The target was a bacterial TfoX N-terminal domain-containing protein.

Target sequence: MTHSEILADRIRQALAHLFSVKEQKMIGGHSFMVNGKLCVGVYGSGDMLLRCDPKETDELLTRKGARWAEMNGKPMAKGWVLISSEGLTSQKDFDDWIGVALDFNRKRSQ

Starting minibinder: DEIDADDFEEAFIKLYTNGELLSIIQKLKKVTSIEEAKRLFKELKKVMKKLKMSPAADVYKEYMMNEVFKRIKKQQ

Modelled complex:
Amino acid sequence: MTHSEILADRIRQALAHLFSVKEQKMIGGHSFMVNGKLCVGVYGSGDMLLRCDPKETDELLTRKGARWAEMNGKPMAKGWVLISSEGLTSQKDFDDWIGVALDFNRKRSQ
Amino acid sequence: DEIDADDFEEAFIKLYTNGELLSIIQKLKKVTSIEEAKRLFKELKKVMKKLKMSPAADVYKEYMMNEVFKRIKKQQ
Repeated sequence: MTHSEILADRIRQALAHLFSVKEQKMIGGHSFMVNGKLCVGVYGSGDMLLRCDPKETDELLTRKGARWAEMNGKPMAKGWVLISSEGLTSQKDFDDWIGVALDFNRKRSQ
Repeated sequence: DEIDADDFEEAFIKLYTNGELLSIIQKLKKVTSIEEAKRLFKELKKVMKKLKMSPAADVYKEYMMNEVFKRIKKQQ
């Protein structure tokens, strides 16, 4: 399995307790939609891309492996974070990132 | 200028849920010719214009173009 496929499988397992999850293979990535909204995905060769509260983006970017999200060299507005493999090596760090994405997804779904 | 987060999400969702857009996307996933890929992206742009999609959709279309062209060149 590629690094991207391994990460997608980790995410799938982390979201397995939820009912409204839809996976979508996309050009350049693999997305997980929760309750009809983008939640988290695999981007490029194995980075995690997630939706988050725009007000929390600056703090999240201070964490290991977190980077400002870009699309084709253009920066995305606050509300997205890109996390490299270095930020996902420990299970605790991975679970924390999933928690960030799910917390925001739950806020948007109310 | 930054790409609006909600506009980008909406464009992404539409590209993968609208039947006409998705049909073109599925062909782009399999295309092996640069020339055919260019034709498919022109077709995609026409449908995006017909649907009056946000400028964020154009940024994502260009990202897809780069990924598709990279894939094809690696297969050569």

All structures and outcomes here came from computation, and no affinity was measured.

## Candidate 1

I3F with E9R was predicted to impair binding severely. Binder E9 had formed salt bridges with target R51 and R108 and hydrogen-bonded to the L38 backbone; arginine instead brought like charges together, a likely penalty. In the binder's opening loop, F3 lost isoleucine's packing and backbone hydrogen bonds along target K74–A77. The starting design remained the parent sequence.

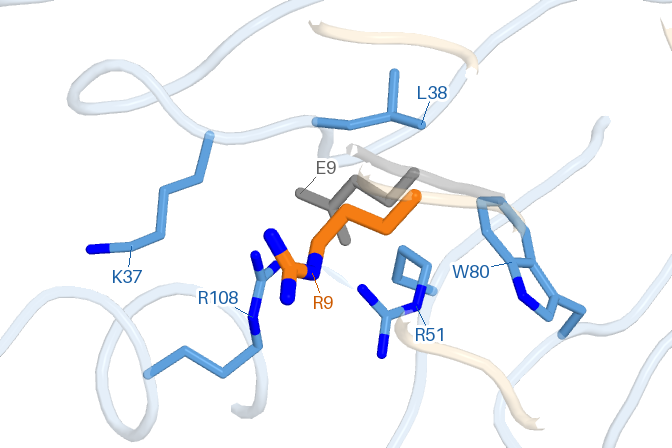
E9R near target L38, R51 and R108, with the old side chain gray, the new one orange and target residues blue. Only one of the repeated predictions is pictured each time, with dashes for its possible hydrogen bonds; some don't hold up in repeat predictions, and the text doesn't count them.

## Candidate 2

Together, F8I, L28A, Y60R and M64E were predicted to impair binding greatly and were discarded. The smaller I8 no longer reached target M71, and A28 hardly met target I27. R60 gained a hydrogen bond to the I27 backbone, but it and E64 put charges against the greasy M71 and I27, respectively, which may have been costly.

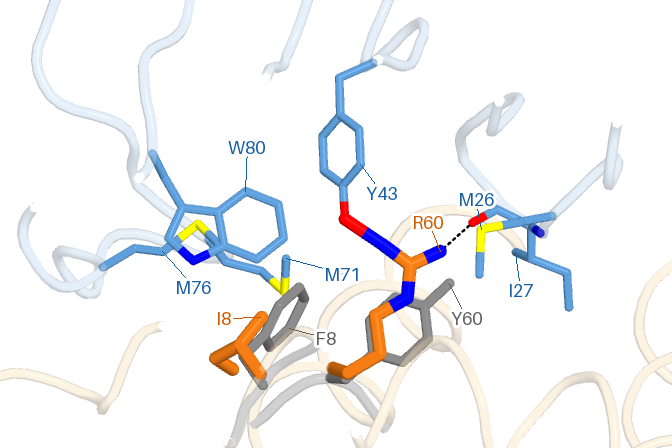
Y60R and F8I with target I27, M71, M76 and W80.

## Candidate 3

Impaired binding was predicted for I3V with Y16N, so neither was kept. V3 lost the packing and backbone pairing along target K74–A77. N16, in the first helix, still touched target Q24 and M26, though presumably with less surface than an aromatic ring offered.

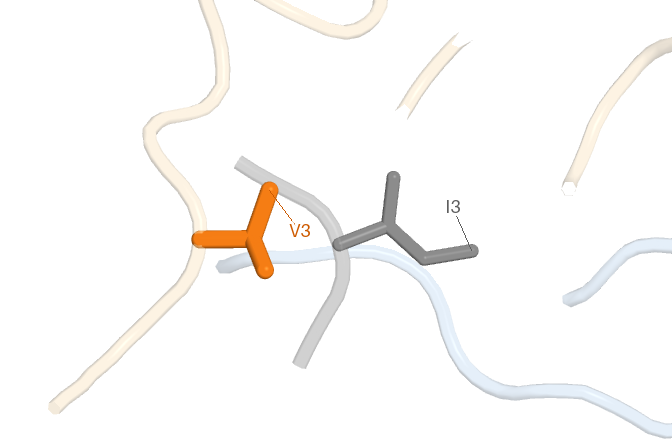
I3V, with the old binder laid onto the new pose.

## Candidate 4

K29E, R39K, D58F and K61A left predicted binding essentially unchanged and were not retained. Binder positions 39, 58 and 61 had no stable target contact before or after. E29 still packed against target I27 but lost M26 and the hydrogen bond to the K25 backbone, suggesting these were dispensable.

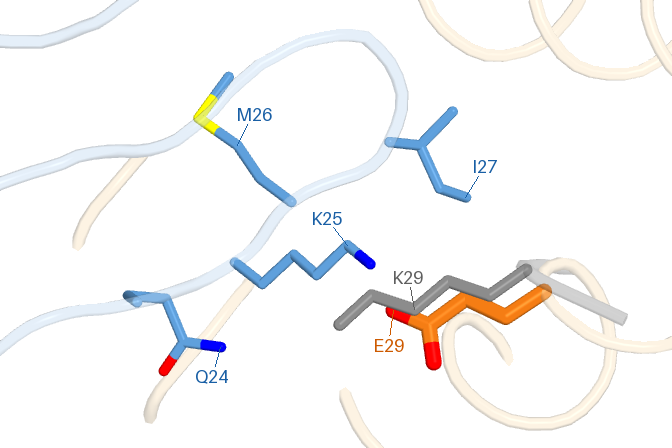
K29E beside target K25, M26 and I27.

## Candidate 5

V59Q, N66K and E67V, all in the fourth helix, were predicted to improve binding and gave the new parent sequence. Q59 kept packing against target M71 and K74 and added a hydrogen bond to the M71 backbone. V67 extended its contact from target G28 to I27, plausibly a better neighbour for valine than for glutamate. K66 lost asparagine's hydrogen bond to target N72. The individual contributions were not separated.

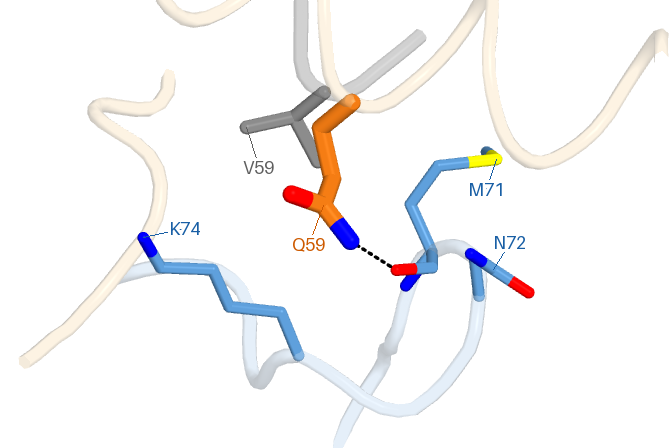
V59Q with target M71, N72 and K74.

## Candidate 6

Predicted binding was about the same with D1N, I3L, A5M and Q59G, and the parent sequence stayed. The binder's N-terminus shifted: L3 packed on target F104 and R108 rather than K74 and M76, while N1 and M5 grazed R108. G59 gave up glutamine's hydrogen bond and most of its packing. New contacts, including binder D6 with target W80, may have offset the losses.

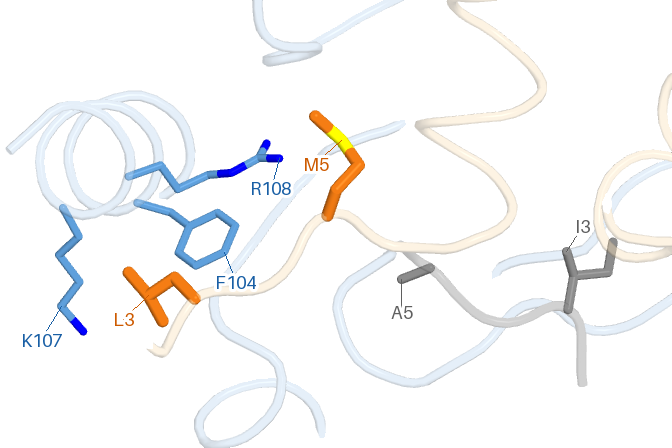
I3L and A5M near target F104 and R108, with the old binder laid onto the new pose.

## Candidate 7

D1Y with E9K was predicted to impair binding drastically and was dropped. The complex could not be modelled reliably, so the new contacts were unknown. Binder D1 had been peripheral, making charge reversal beside target R51 and R108 the likelier cause, as with E9R.

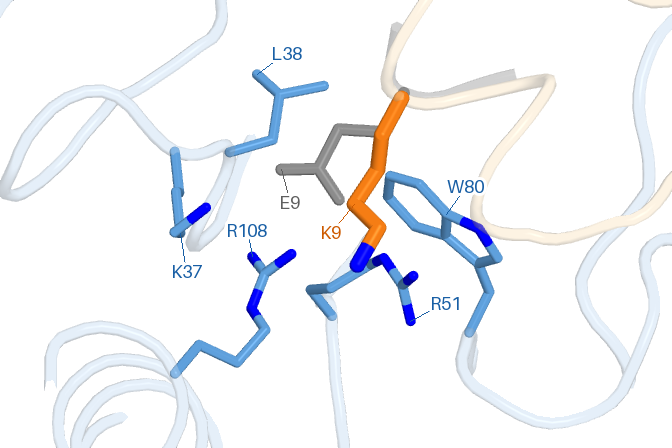
E9K near target R51 and R108, with the variant laid onto the earlier design's pose.

## Candidate 8

E2D, Q59N and Y60K were predicted to impair binding sharply and were set aside. No dependable binding geometry emerged. In the parent sequence, Y60 had packed on target M26 and M71 and hydrogen-bonded to the I27 backbone, so lysine may have suited that site poorly. Shortening binder E2 and Q59 could also have contributed.

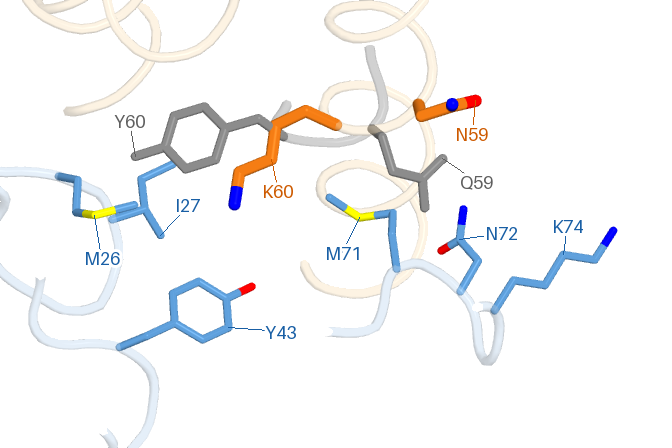
Y60K and Q59N with target M26, I27, M71 and K74.

## Candidate 9

The combination of E2I, A5Q, Y60L and K66E was predicted to impair binding and was not kept. I2 added packing on target M76, Q5 hydrogen-bonded to target R51, and E66, like lysine, only brushed target N72. L60 retained target M71 but lost M26 and the hydrogen bond to I27, which perhaps outweighed the gains.

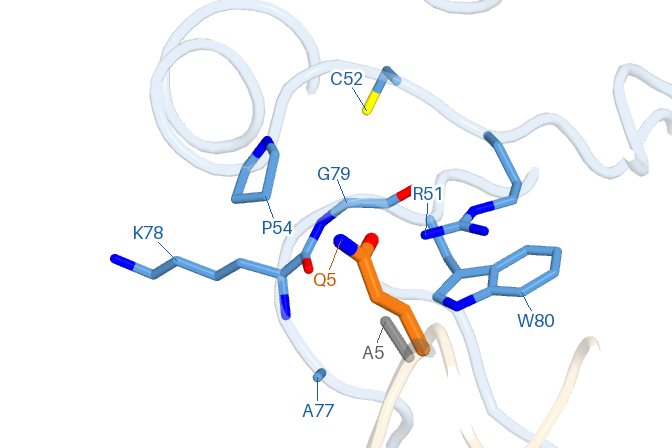
A5Q with target R51, G79 and W80.

## Candidate 10

Y16F with Q59E made little difference to predicted binding, leaving the parent sequence in place. F16 lost the hydrogen bond to the target I27 backbone but kept packing on Q24 and M26, suggesting the ring mattered more than the hydroxyl. E59 traded a hydrogen bond to target M71 for one to N72.

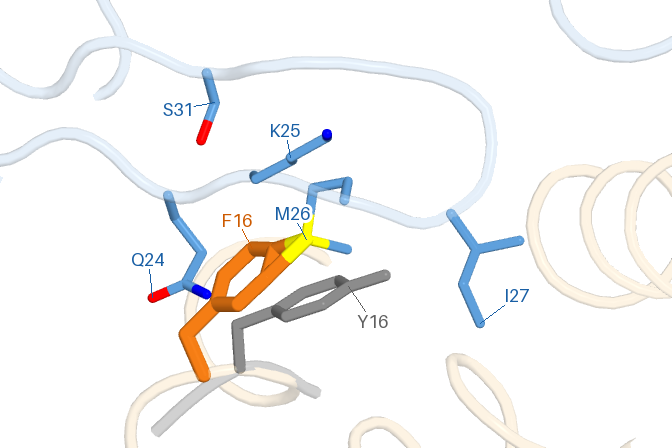
Y16F beside target Q24, M26 and I27.

## Candidate 11

E2K, I13P, Y63R and V68Y were predicted to impair binding heavily and were discarded. The model gave no trustworthy placement. Proline could have disrupted the binder's first helix where I13 met target M33. Y63R removed a ring that had rested on target G28, Y43, M71 and N72, and V68Y may have crowded target I27.

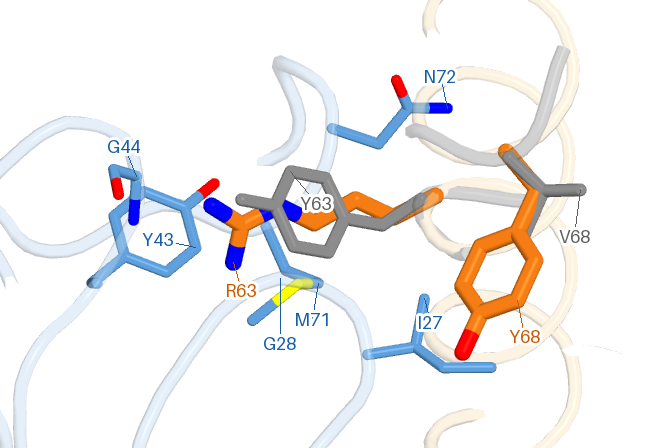
Y63R and V68Y near target I27, G28, Y43 and M71, with the variant laid onto the earlier design's pose.

## Candidate 12

D1S, E2D and E9Y were also predicted to impair binding greatly and were dropped. S1 and D2 made no lasting target contact. Y9 packed on target K37 and L38 but lacked glutamate's hydrogen bond and its salt bridges to R51 and R108. Since tyrosine is neutral, losing the acid appeared costly even without repulsion.

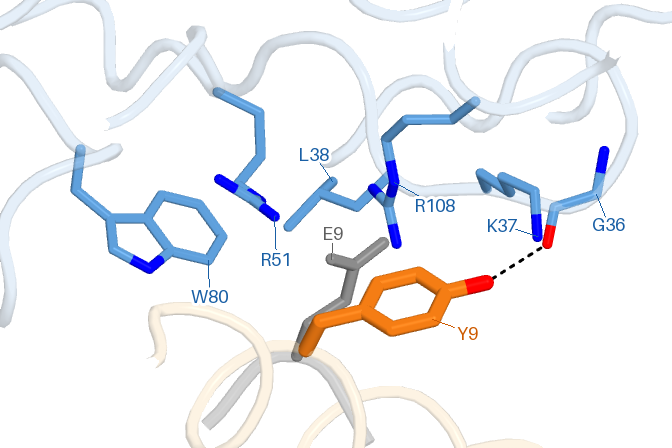
E9Y among target K37, L38, R51 and R108.

## Candidate 13

Improved binding was predicted for F12V with Q59L, which became the parent sequence. V12 kept target M26 and L38 while losing S31, and neighbouring binder I13 gained contact with L38, perhaps through a closer fit. L59 packed on target M71 and K74 without glutamine's hydrogen bond, suggesting that nonpolar contact sufficed there.

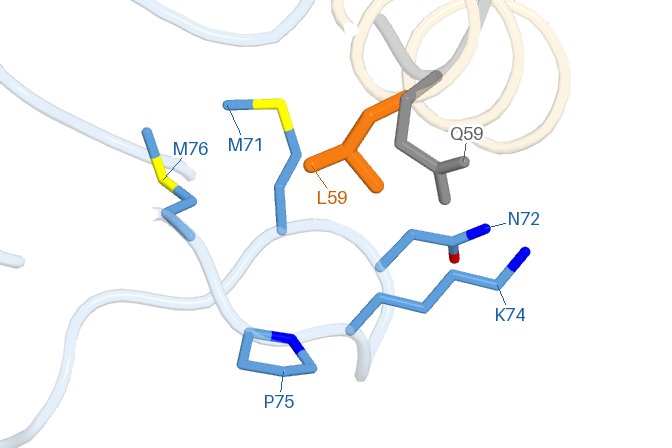
Q59L with target M71, N72 and K74.

## Candidate 14

Y16F, L28W, E62A and Y63F were predicted to impair binding markedly and were not carried forward. F16 and F63 lost hydrogen bonds to the backbones of target I27 and G28, respectively, and F63 also lost N72. W28 added packing on I27, while A62 remained peripheral. Candidate 10 had tolerated losing those same hydrogen bonds, so the contacts did not fully explain the result; strain from the bulky tryptophan was one possibility.

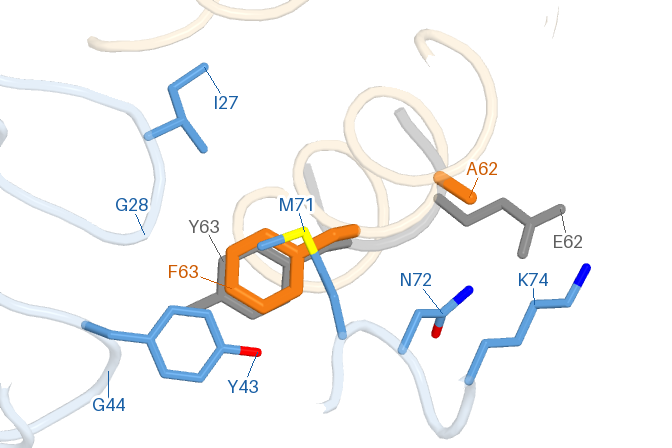
Y63F and E62A with target G28, Y43, M71 and N72.

## Candidate 15

E2Y, D4P, L59T and E62G were predicted to improve binding and were adopted into the parent sequence. E2 had only skimmed target K78, whereas Y2 lay against W68, P75, M76 and A77, a largely nonpolar surface suited to a ring. Binder I3 regained its packing on K74 and M76 and its backbone hydrogen bond to P75. P4 made little contact but may have stiffened the loop. T59 kept leucine's partners, and G62 stayed marginal.

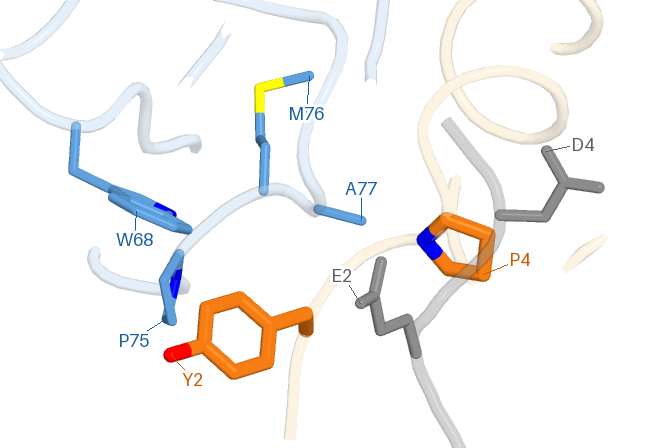
E2Y and D4P along target W68, P75, M76 and A77, with the old binder laid onto the new pose.

## Candidate 16

Y2L, P4W and K66L were predicted to impair binding and were not retained. L2 held only target P75 of tyrosine's partners, and W4 gained nothing from its bulk. L66 lost the packing and hydrogen bond that K66 had by then formed with target N72. Losses at either position 2 or 66 could have been responsible.

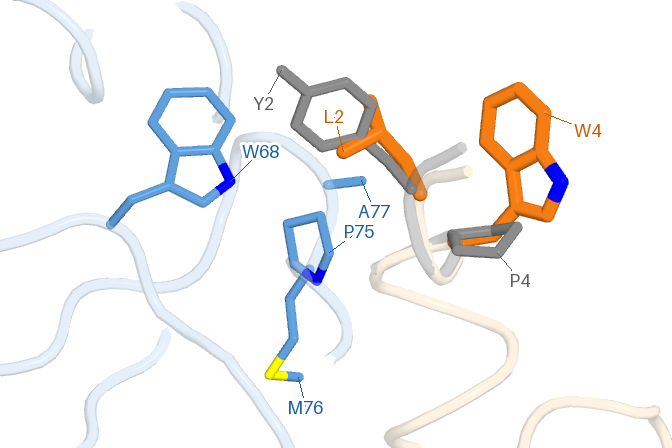
Y2L and P4W beside target W68, P75, M76 and A77.

## The resulting design

Candidate 15 was the best overall, with a confidently modelled interface and far better predicted binding than the start. It carried E2Y, D4P, F12V, V59T, E62G, N66K and E67V.

Final sequence: DYIPADDFEEAVIKLYTNGELLSIIQKLKKVTSIEEAKRLFKELKKVMKKLKMSPAADTYKGYMMKVVFKRIKKQQ

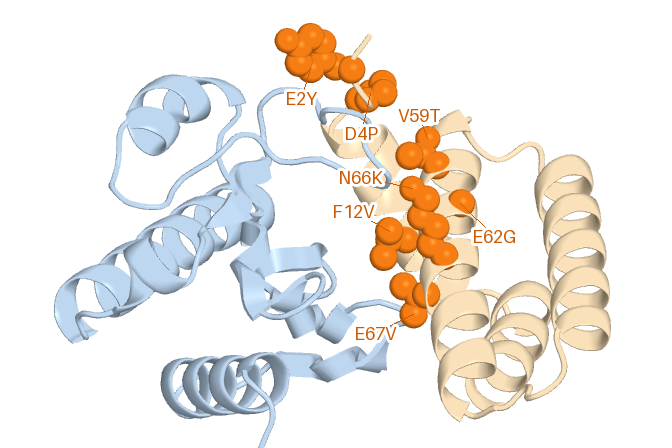
The final complex, with the target pale blue, the binder pale orange and side chains that differ from the start as orange spheres.

## What the predictions favored

Because mutations came in groups, preferences at single positions remained inferences. The clearest was for glutamate at binder position 9, facing target R51 and R108, with binder D6 also pairing with R51.

Around this charged site, the predictions favored nonpolar and aromatic packing. Binder Y2 and I3 lined the target's K74–A77 loop, F8 covered target M71, M76 and W80, and V12 and I13 both met target L38. Binder I25, M64, V67 and V68 surrounded target I27. Tyrosines at binder positions 60 and 63 combined packing with hydrogen bonds to the target backbone, while either tyrosine or phenylalanine served at 16. Position 59 accepted varied side chains, and binder K66 offered a polar partner for target N72.

The predictions argued against basic or aromatic residues at binder position 9, replacing the tyrosines at 60 and 63, proline at 13, and giving up the ring at 2 once it was in place.